A phenylalanine near the target's C-terminus sat among side chains from two helices of the starting minibinder, at one end of a largely hydrophobic site. The target was a BTB domain-containing protein from Panagrolaimus, possibly a single domain of it. All structures and binding effects described here were computed, and none was measured.

Target sequence: MKESIENKVQIIDFSFKIVETGIKMIYHCNFETSLSIDNLMKLLQFFDKYNIPSLKDKIEPLLIAQISAANVCRLTNASILSNSLKLKKECMEFMEKSFASKTPLNDIKILDNSVLVQILQNSFYKIVETQ

Starting binder, 93 residues: QKIEDILLESLKMIREQAEKGILDIDMGIKQHQIILMIMEHEKNNPEILEVAKEFMDVVKVILELDITEKQKKALEELFEEGKEVKKEVKKNN

Backbone model:
């Protein structure tokens, strides 16, 4: 369990609904509820924090399937917060293709500097069909 | 490894492409937009002052190329935004 900085504040990081849903998934292994992309991102973070990789692995494909220009910046930040290399890789590939094309991305200003730097550096070396 | 060095290297590459006549101008504008976002996140880093100066200088180099009116307007906006970041970095440090 991750305890360094969060032990000092003892703030519950997750809403009652997220904790309840996460616990139900642990005991029932059930994804029947209609989970929004926001709730899936929070559950990914929850399962990462409590070191439940099997459920984290089940959420990752659901988020990857929903990557779009409208949400990829939020998903990228969520992948970093949740230590999800699989989601981060797919988000990076989507953003690099969008950068090479003229596809605008929602919320690009919220991206972490490490991501922005990587997009910038890759723009000089990646060969992409130009329009 | 420092973020300012990465940005300066990127600006050097854009400048070299412009001087060789091989710059994709729309890509150069997009690259400047990303650099600007990073500079805005780093306004408390005094080393960004050098980046902002080079940013504006490279915009001037691109403005001398054969560019469309739309590209010119985008570059002029980038120049003014770089100037504002330069002011903010100076005031924060």
């Amino acid at each position: 369990m991750k305890e360094s900085i969060e032990n000092k504040v003892q703030i519950i990081d997750f809403s009652f609904k997220i904790v309840e849903t996460g616990i139900k998934m642990i005991y029932h292994c059930n994804f029947e509820t209609s989970l929004s992309i926001d709730n899936l991102m929070k559950l990914l973070q929850f399962f990462d924090k409590y070191n439940i990789p099997s459920l984290k692995d089940k959420i990752e494909p659901l988020l990857i399937a929903q990557i779009s220009a409208a949400n990829v910046c939020r998903l990228t930040n969520a992948s970093i917060l949740s230590n999800s290399l699989k989601l981060k890789k797919e988000c990076m590939e989507f953003m690099e293709k969008s950068f090479a094309s003229k596809t605008p991305l929602n919320d690009i200003k919220i991206l972490d500097n490490s991501v922005l730097v990587q997009i910038l550096q890759n723009s000089f070396y990646k060969i992409v069909e130009t329009q | 490894q420092k973020i300012e060095d990465i940005l300066l290297e990127s600006l050097k590459m854009i400048r070299e492409q412009a001087e060789k006549g091989i710059l994709d101008i729309d890509m150069g504008i997009k690259q400047h937009q990303i650099i600007l976002m990073i500079m805005e996140h780093e306004k408390n880093n005094p080393e960004i002052l050098e980046v902002a100066k080079e940013f504006m200088d490279v915009v001037k180099v691109i403005l001398e190329l054969d560019i469309t009116e739309k590209q010119k307007k985008a570059l002029e906006e980038l120049f003014e935004e770089g100037k504002e970041v330069k002011k903010e970095v100076k005031k924060n440090n």

That phenylalanine was target F124. Binder helix 1 lay against it and target V117 and L120, while helix 2 also reached target F99, I108 and L116. Each step applied script-chosen changes to the incumbent, the best design up to then.

## Step 1: K30A, P46A

K30A with P46A gave a better predicted binder, which became the incumbent. On helix 2, A30 still touched target F99 but gave up the lysine's hydrogen bond to its backbone, and binder D26 lost a salt bridge to target K102. Position 46, on helix 3, had no lasting target contact. These losses did not explain the gain.

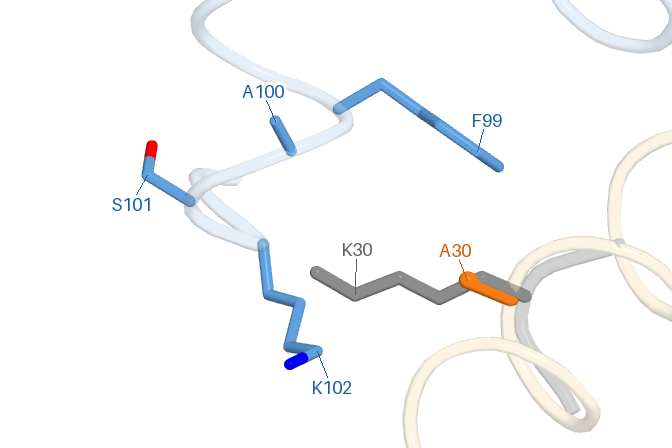
Binder K30A, with the old side chain gray, the new one orange, and target F99, A100, S101 and K102 blue. Throughout, dashed lines are the polar contacts of just the one model drawn; the discussion ignores those that don't recur across predictions.

## Step 2: I14V, I38Y

I14V and I38Y made a much poorer predicted binder that could not be placed reliably. Binder I14 had rested against target F124, and I38 against target L116 and V117. Valine may have loosened the first contact, or the bulky tyrosine may have crowded the second.

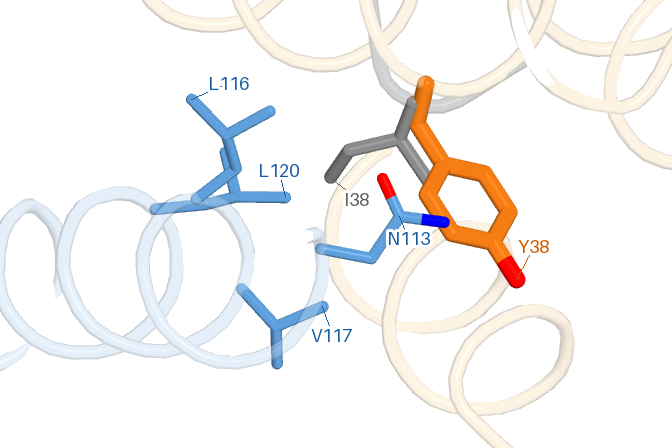
I38Y laid onto the incumbent's pose, beside target L116 and V117.

## Step 3: S10Y, Q17N, Q31L

With S10Y, Q17N and Q31L, predicted binding was far poorer and the pose uncertain. Binder S10 had lain against target L120 and F124, possibly leaving no room for a ring, while Q17 only grazed F124. Leucine could not replace the hydrogen bond from binder Q31 to target S123.

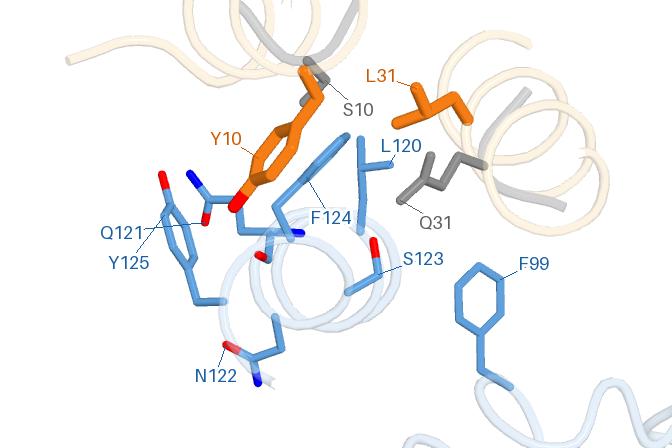
S10Y and Q31L laid onto the incumbent's pose, near target L120, S123 and F124.

## Step 4: Q31E, I34T, E42I

Q31E, I34T and E42I produced a much poorer predicted binder in a different pose. Binder positions 31 and 34 left the surface around target F99: E31 hydrogen-bonded to target H28, and T34 to target Y27. Binder position 42 lost its bond to target N113. Polar side chains plausibly suited the original hydrophobic patch less well.

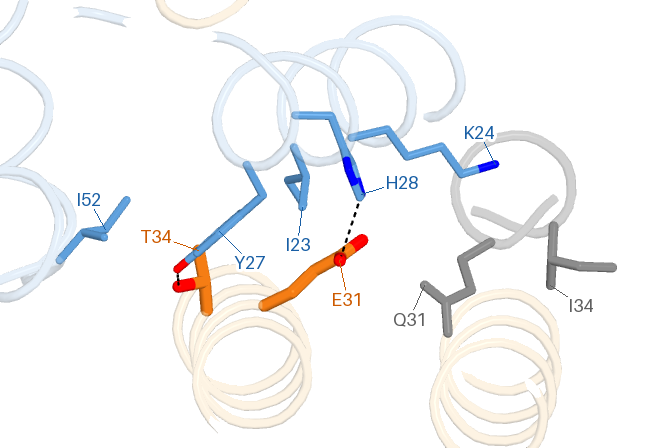
Q31E and I34T near target Y27, H28 and I52, with the old binder laid onto the new pose.

## Step 5: I3Y, Q31I, I34W

The variant with I3Y, Q31I and I34W was a far poorer predicted binder, with no dependable placement. Binder I34 had fitted against target F99 and L116, and I3 against target N113 and V117. The aromatic replacements may have been too large, and I31 had no side-chain polar group for target S123.

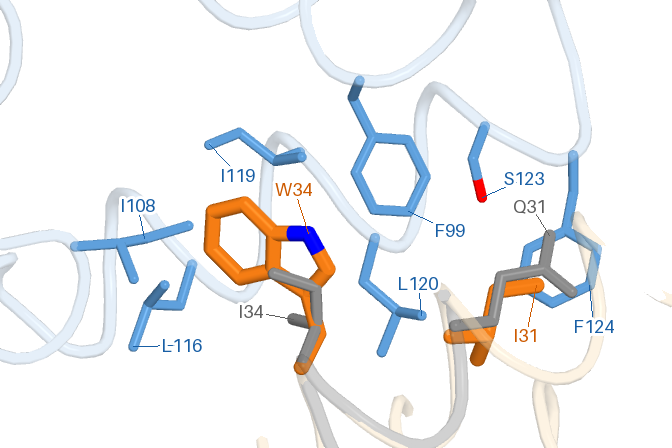
I34W and Q31I laid onto the incumbent's pose, beside target F99, L116 and S123.

## Step 6: M13I, H32M, L36Y

M13I, H32M and L36Y yielded a better predicted binder, and all were carried forward. On helix 1, I13 met target F124 as methionine had, while binder positions 32 and 36 stayed out of steady contact. The less flexible isoleucine may have suited the ring, or the other changes may have helped the binder's fold. The contacts did not settle which.

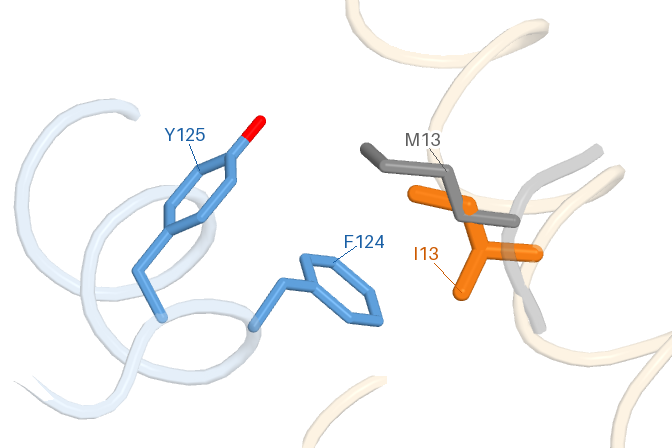
M13I beside target F124 and Y125.

## Step 7: I6S, E42H

I6S and E42H left a poorer predicted binder. S6 hydrogen-bonded to target Q121 but lost the isoleucine's packing against target V117. H42 only brushed target N113, to which glutamate had bonded. Binder I3 also lost N113, and binder H41 lost its bonds to N113 and the target K109 backbone, suggesting that this end of the interface had loosened.

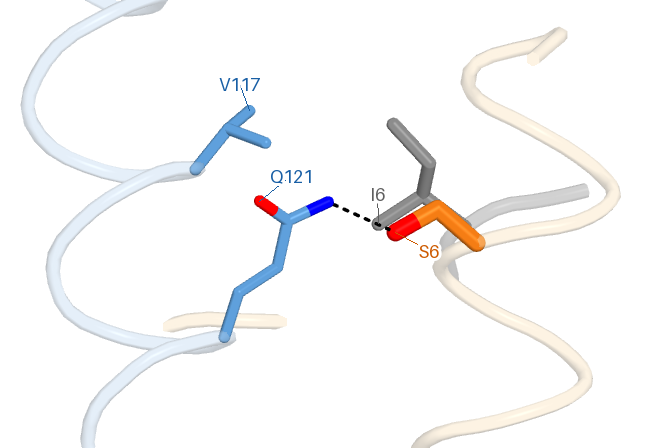
I6S beside target V117 and Q121.

## Step 8: M27Q, Q31H, A52I

Combining M27Q, Q31H and A52I gave a much poorer predicted binder. Binder M27 had covered target F99, A100 and K102, whereas Q27 met target I127 instead. H31 kept the glutamine's partners, including the bond to target S123, and binder position 52 stayed off the interface. Losing the methionine's hydrophobic cover was a plausible cause, though not an isolated one.

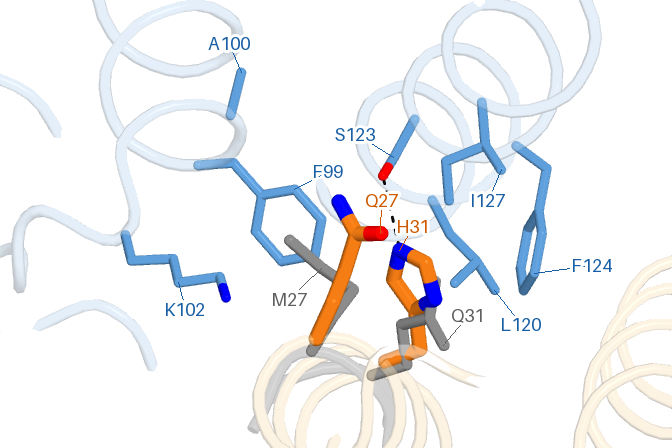
Q31H and M27Q among target F99, K102, S123 and I127.

## Step 9: I6Q, I38V, E42Q

After I6Q, I38V and E42Q, predicted binding was about the same, and the incumbent stayed. V38 retained target L116 and V117 and added N113, so a smaller branched side chain seemed sufficient. Q6 kept target V117 but not Q121, and Q42 gave up the hydrogen bond to target N113, at no evident net cost.

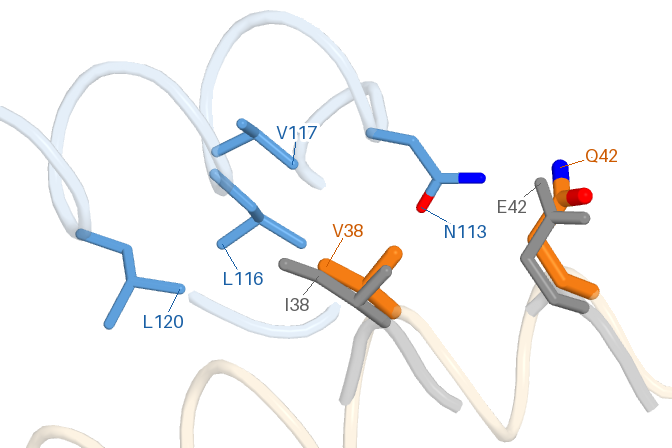
I38V and E42Q near target N113, L116 and V117.

## Step 10: S10A, H41K, D66P

S10A, H41K and D66P made a comparable predicted binder and were not kept. A10, small like serine, still fitted against target L120 and F124. K41 kept the bond to the target K109 backbone and traded the one to N113 for the L111 backbone. Binder I38 gained contact with target N113, while loop position 66 remained off the interface.

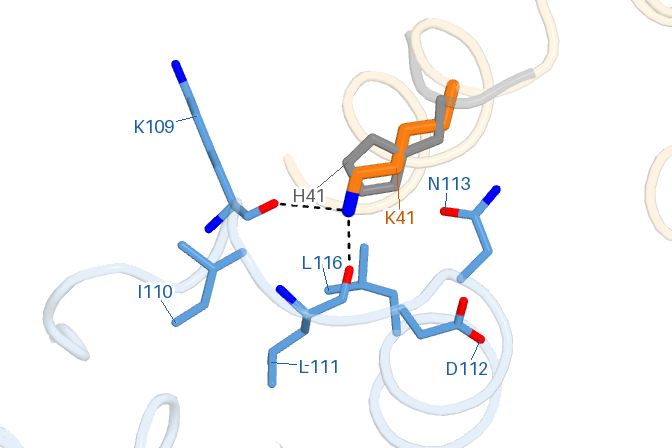
H41K beside target K109, L111 and N113.

## Step 11: D24E, I35A, I38E

D24E, I35A and I38E resulted in a far poorer predicted binder whose pose was unresolved. Alanine shortened the side chain that had met target L120, and E38 put a charge where isoleucine had met target L116 and V117. Both seemed likelier causes than D24E, which preserved the charge that had paired with target K102.

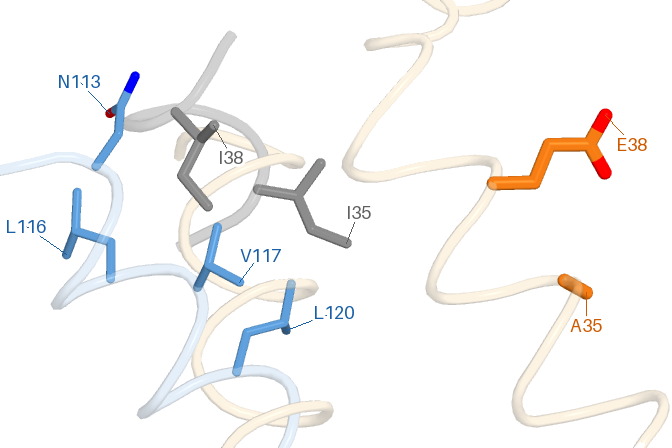
I38E and I35A laid onto the incumbent's pose, facing target L116, V117 and L120.

## Step 12: Q31E, I34E

Q31E plus I34E gave a much poorer predicted binder without a trustworthy pose. Both original side chains had touched target F99, with Q31 also against target L120 and F124, and I34 against target L116. Burying carboxylates there would probably strip them of water without supplying a countercharge.

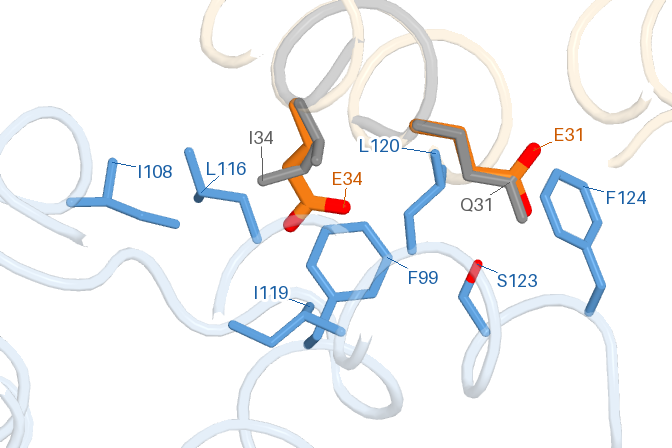
I34E and Q31E laid onto the incumbent's pose, near target F99, L116 and L120.

## Step 13: D24E, Q31R, M37Y

D24E, Q31R and M37Y left predicted binding essentially level, so the incumbent stood. E24 kept the salt bridge to target K102, and Y37 stayed against target I108 and K109. R31 preserved the glutamine's contacts and added a bond to the target S123 backbone. Its aliphatic stem and hydrogen-bonding tip apparently did the same job.

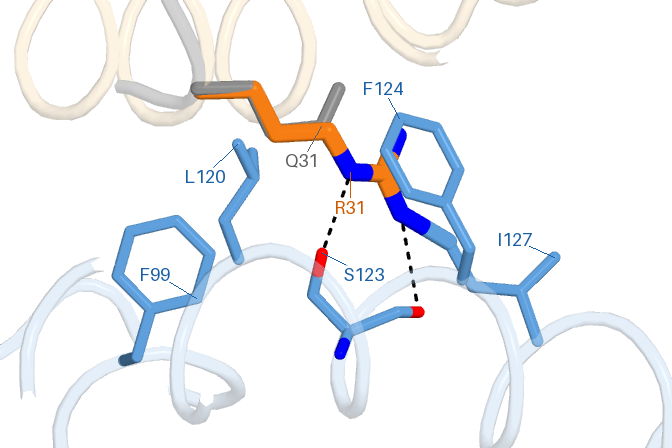
Q31R among target F99, L120, S123 and F124.

## Step 14: I13K, M37L, K70E

With I13K, M37L and K70E, the design was a similar predicted binder and was not adopted. K13 still lay against target F124, presumably through its methylene chain, and hydrogen-bonded to target Y125. L37 kept target I108 and K109 and added L116. Position 70, on helix 4, made no lasting contact.

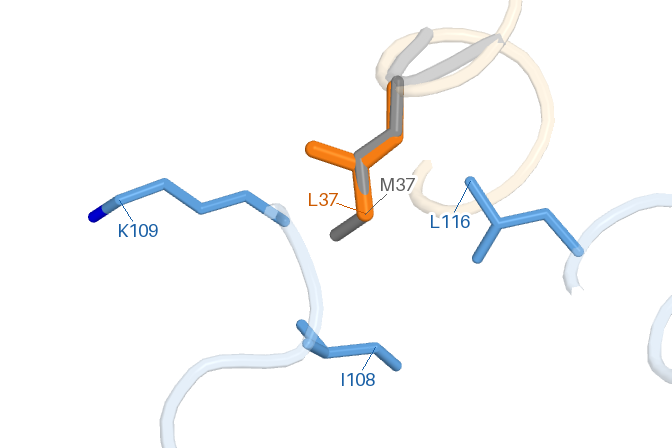
M37L beside target I108, K109 and L116.

## Step 15: M27L, A30L

M27L and A30L produced a poorer predicted binder. L27 held target F99 but lost A100 and K102, while L30 touched both F99 and K102. Branched leucine may have lacked methionine's reach, and the added bulk at binder position 30 did not appear to compensate.

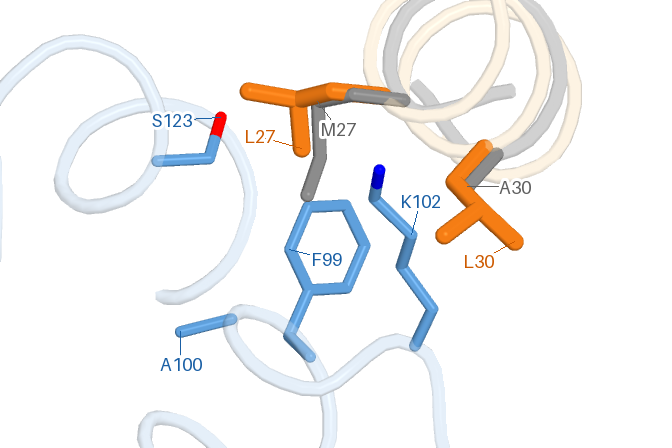
M27L and A30L near target F99, A100 and K102.

## Step 16: I13G, A30G, I34V

I13G, A30G and I34V made the design a poorer predicted binder. G13 lost target F124, G30 scarcely reached target F99, and binder M27 lost target K102, although V34 retained target F99 and L116. The glycines removed packing surface and may also have destabilized their helices.

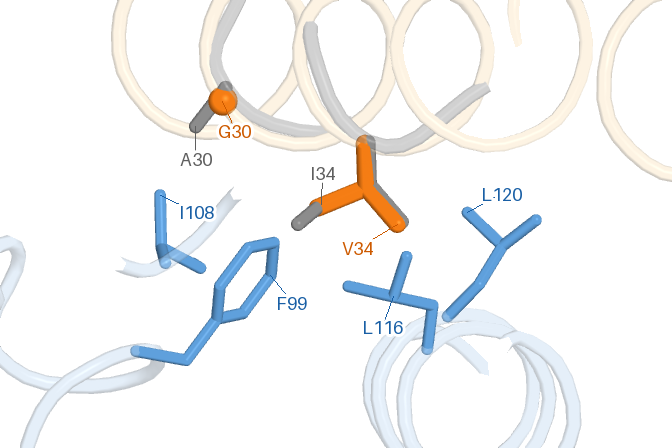
I34V and A30G beside target F99 and L116.

## Step 17: S10P, I13N, Q31Y

S10P, I13N and Q31Y led to a far poorer predicted binder of uncertain placement. All three positions had touched target F124. Proline could have distorted helix 1, asparagine offered little nonpolar surface, and tyrosine may have been too bulky and rigid beside target S123.

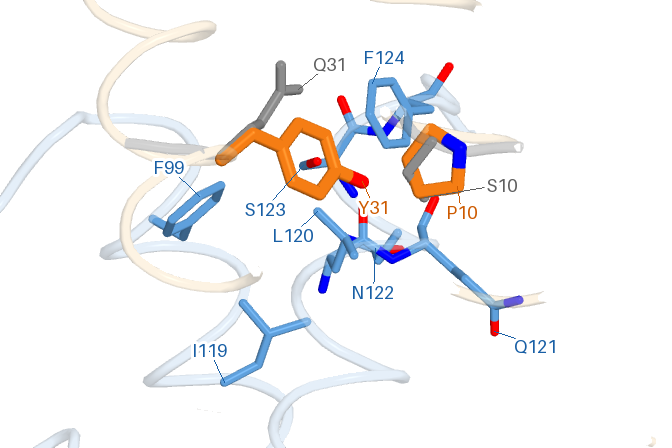
Q31Y and S10P laid onto the incumbent's pose, near target L120, S123 and F124.

## Step 18: S10Y, D24Y, Q31D

The design with S10Y, D24Y and Q31D was a much poorer predicted binder and could not be positioned with confidence. Y24 removed the charge that had paired with target K102. Y10 may have crowded target L120 and F124, and D31 brought a short acidic side chain to a position that had faced the same patch.

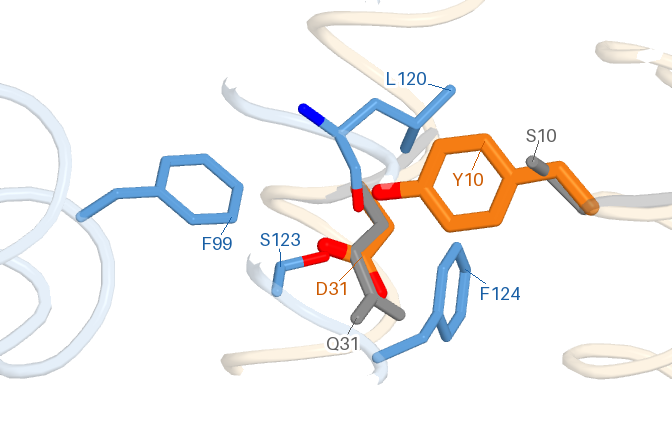
Q31D and S10Y laid onto the incumbent's pose, beside target F99, L120, S123 and F124.

## What the predictions favored

The best design came from step 6 and carried M13I, K30A, H32M, L36Y and P46A. It was a far better predicted binder than the start, with a confidently modelled interface.

Final sequence: QKIEDILLESLKIIREQAEKGILDIDMGIAQMQIIYMIMEHEKNNAEILEVAKEFMDVVKVILELDITEKQKKALEELFEEGKEVKKEVKKNN

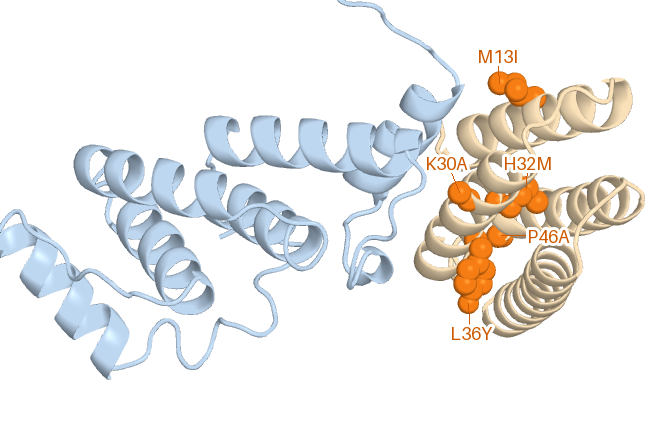
The whole final complex, with the target pale blue, the binder pale orange and side chains that differ from the start as orange spheres.

Because changes always came in groups, the preferences at single positions remained inferences. Binder helix 2 carried most of the interface, and the predictions favored hydrophobic side chains of moderate size there: M27 over target F99, A100 and K102, and I34, I35 and I38 across target F99, L116, V117 and L120. Valine was tolerated at binder position 38, and alanine suited 30. Position 31 did best with glutamine or arginine, which combined packing with a hydrogen bond to target S123.

On helix 1, the predictions favored serine or alanine at 10, and side chains long enough to reach target V117 from positions 3 and 6 and target F124 from 13 and 14. The binder's rim was more permissive, accepting either acid at 24, methionine, leucine or tyrosine at 37, histidine or lysine at 41, and glutamate or glutamine at 42.

The predictions argued against acids at binder positions 31, 34 and 38, large aromatics at 10, 31, 34 and 38, replacing M27 with glutamine or leucine, and glycine or proline on the helical faces that met the target.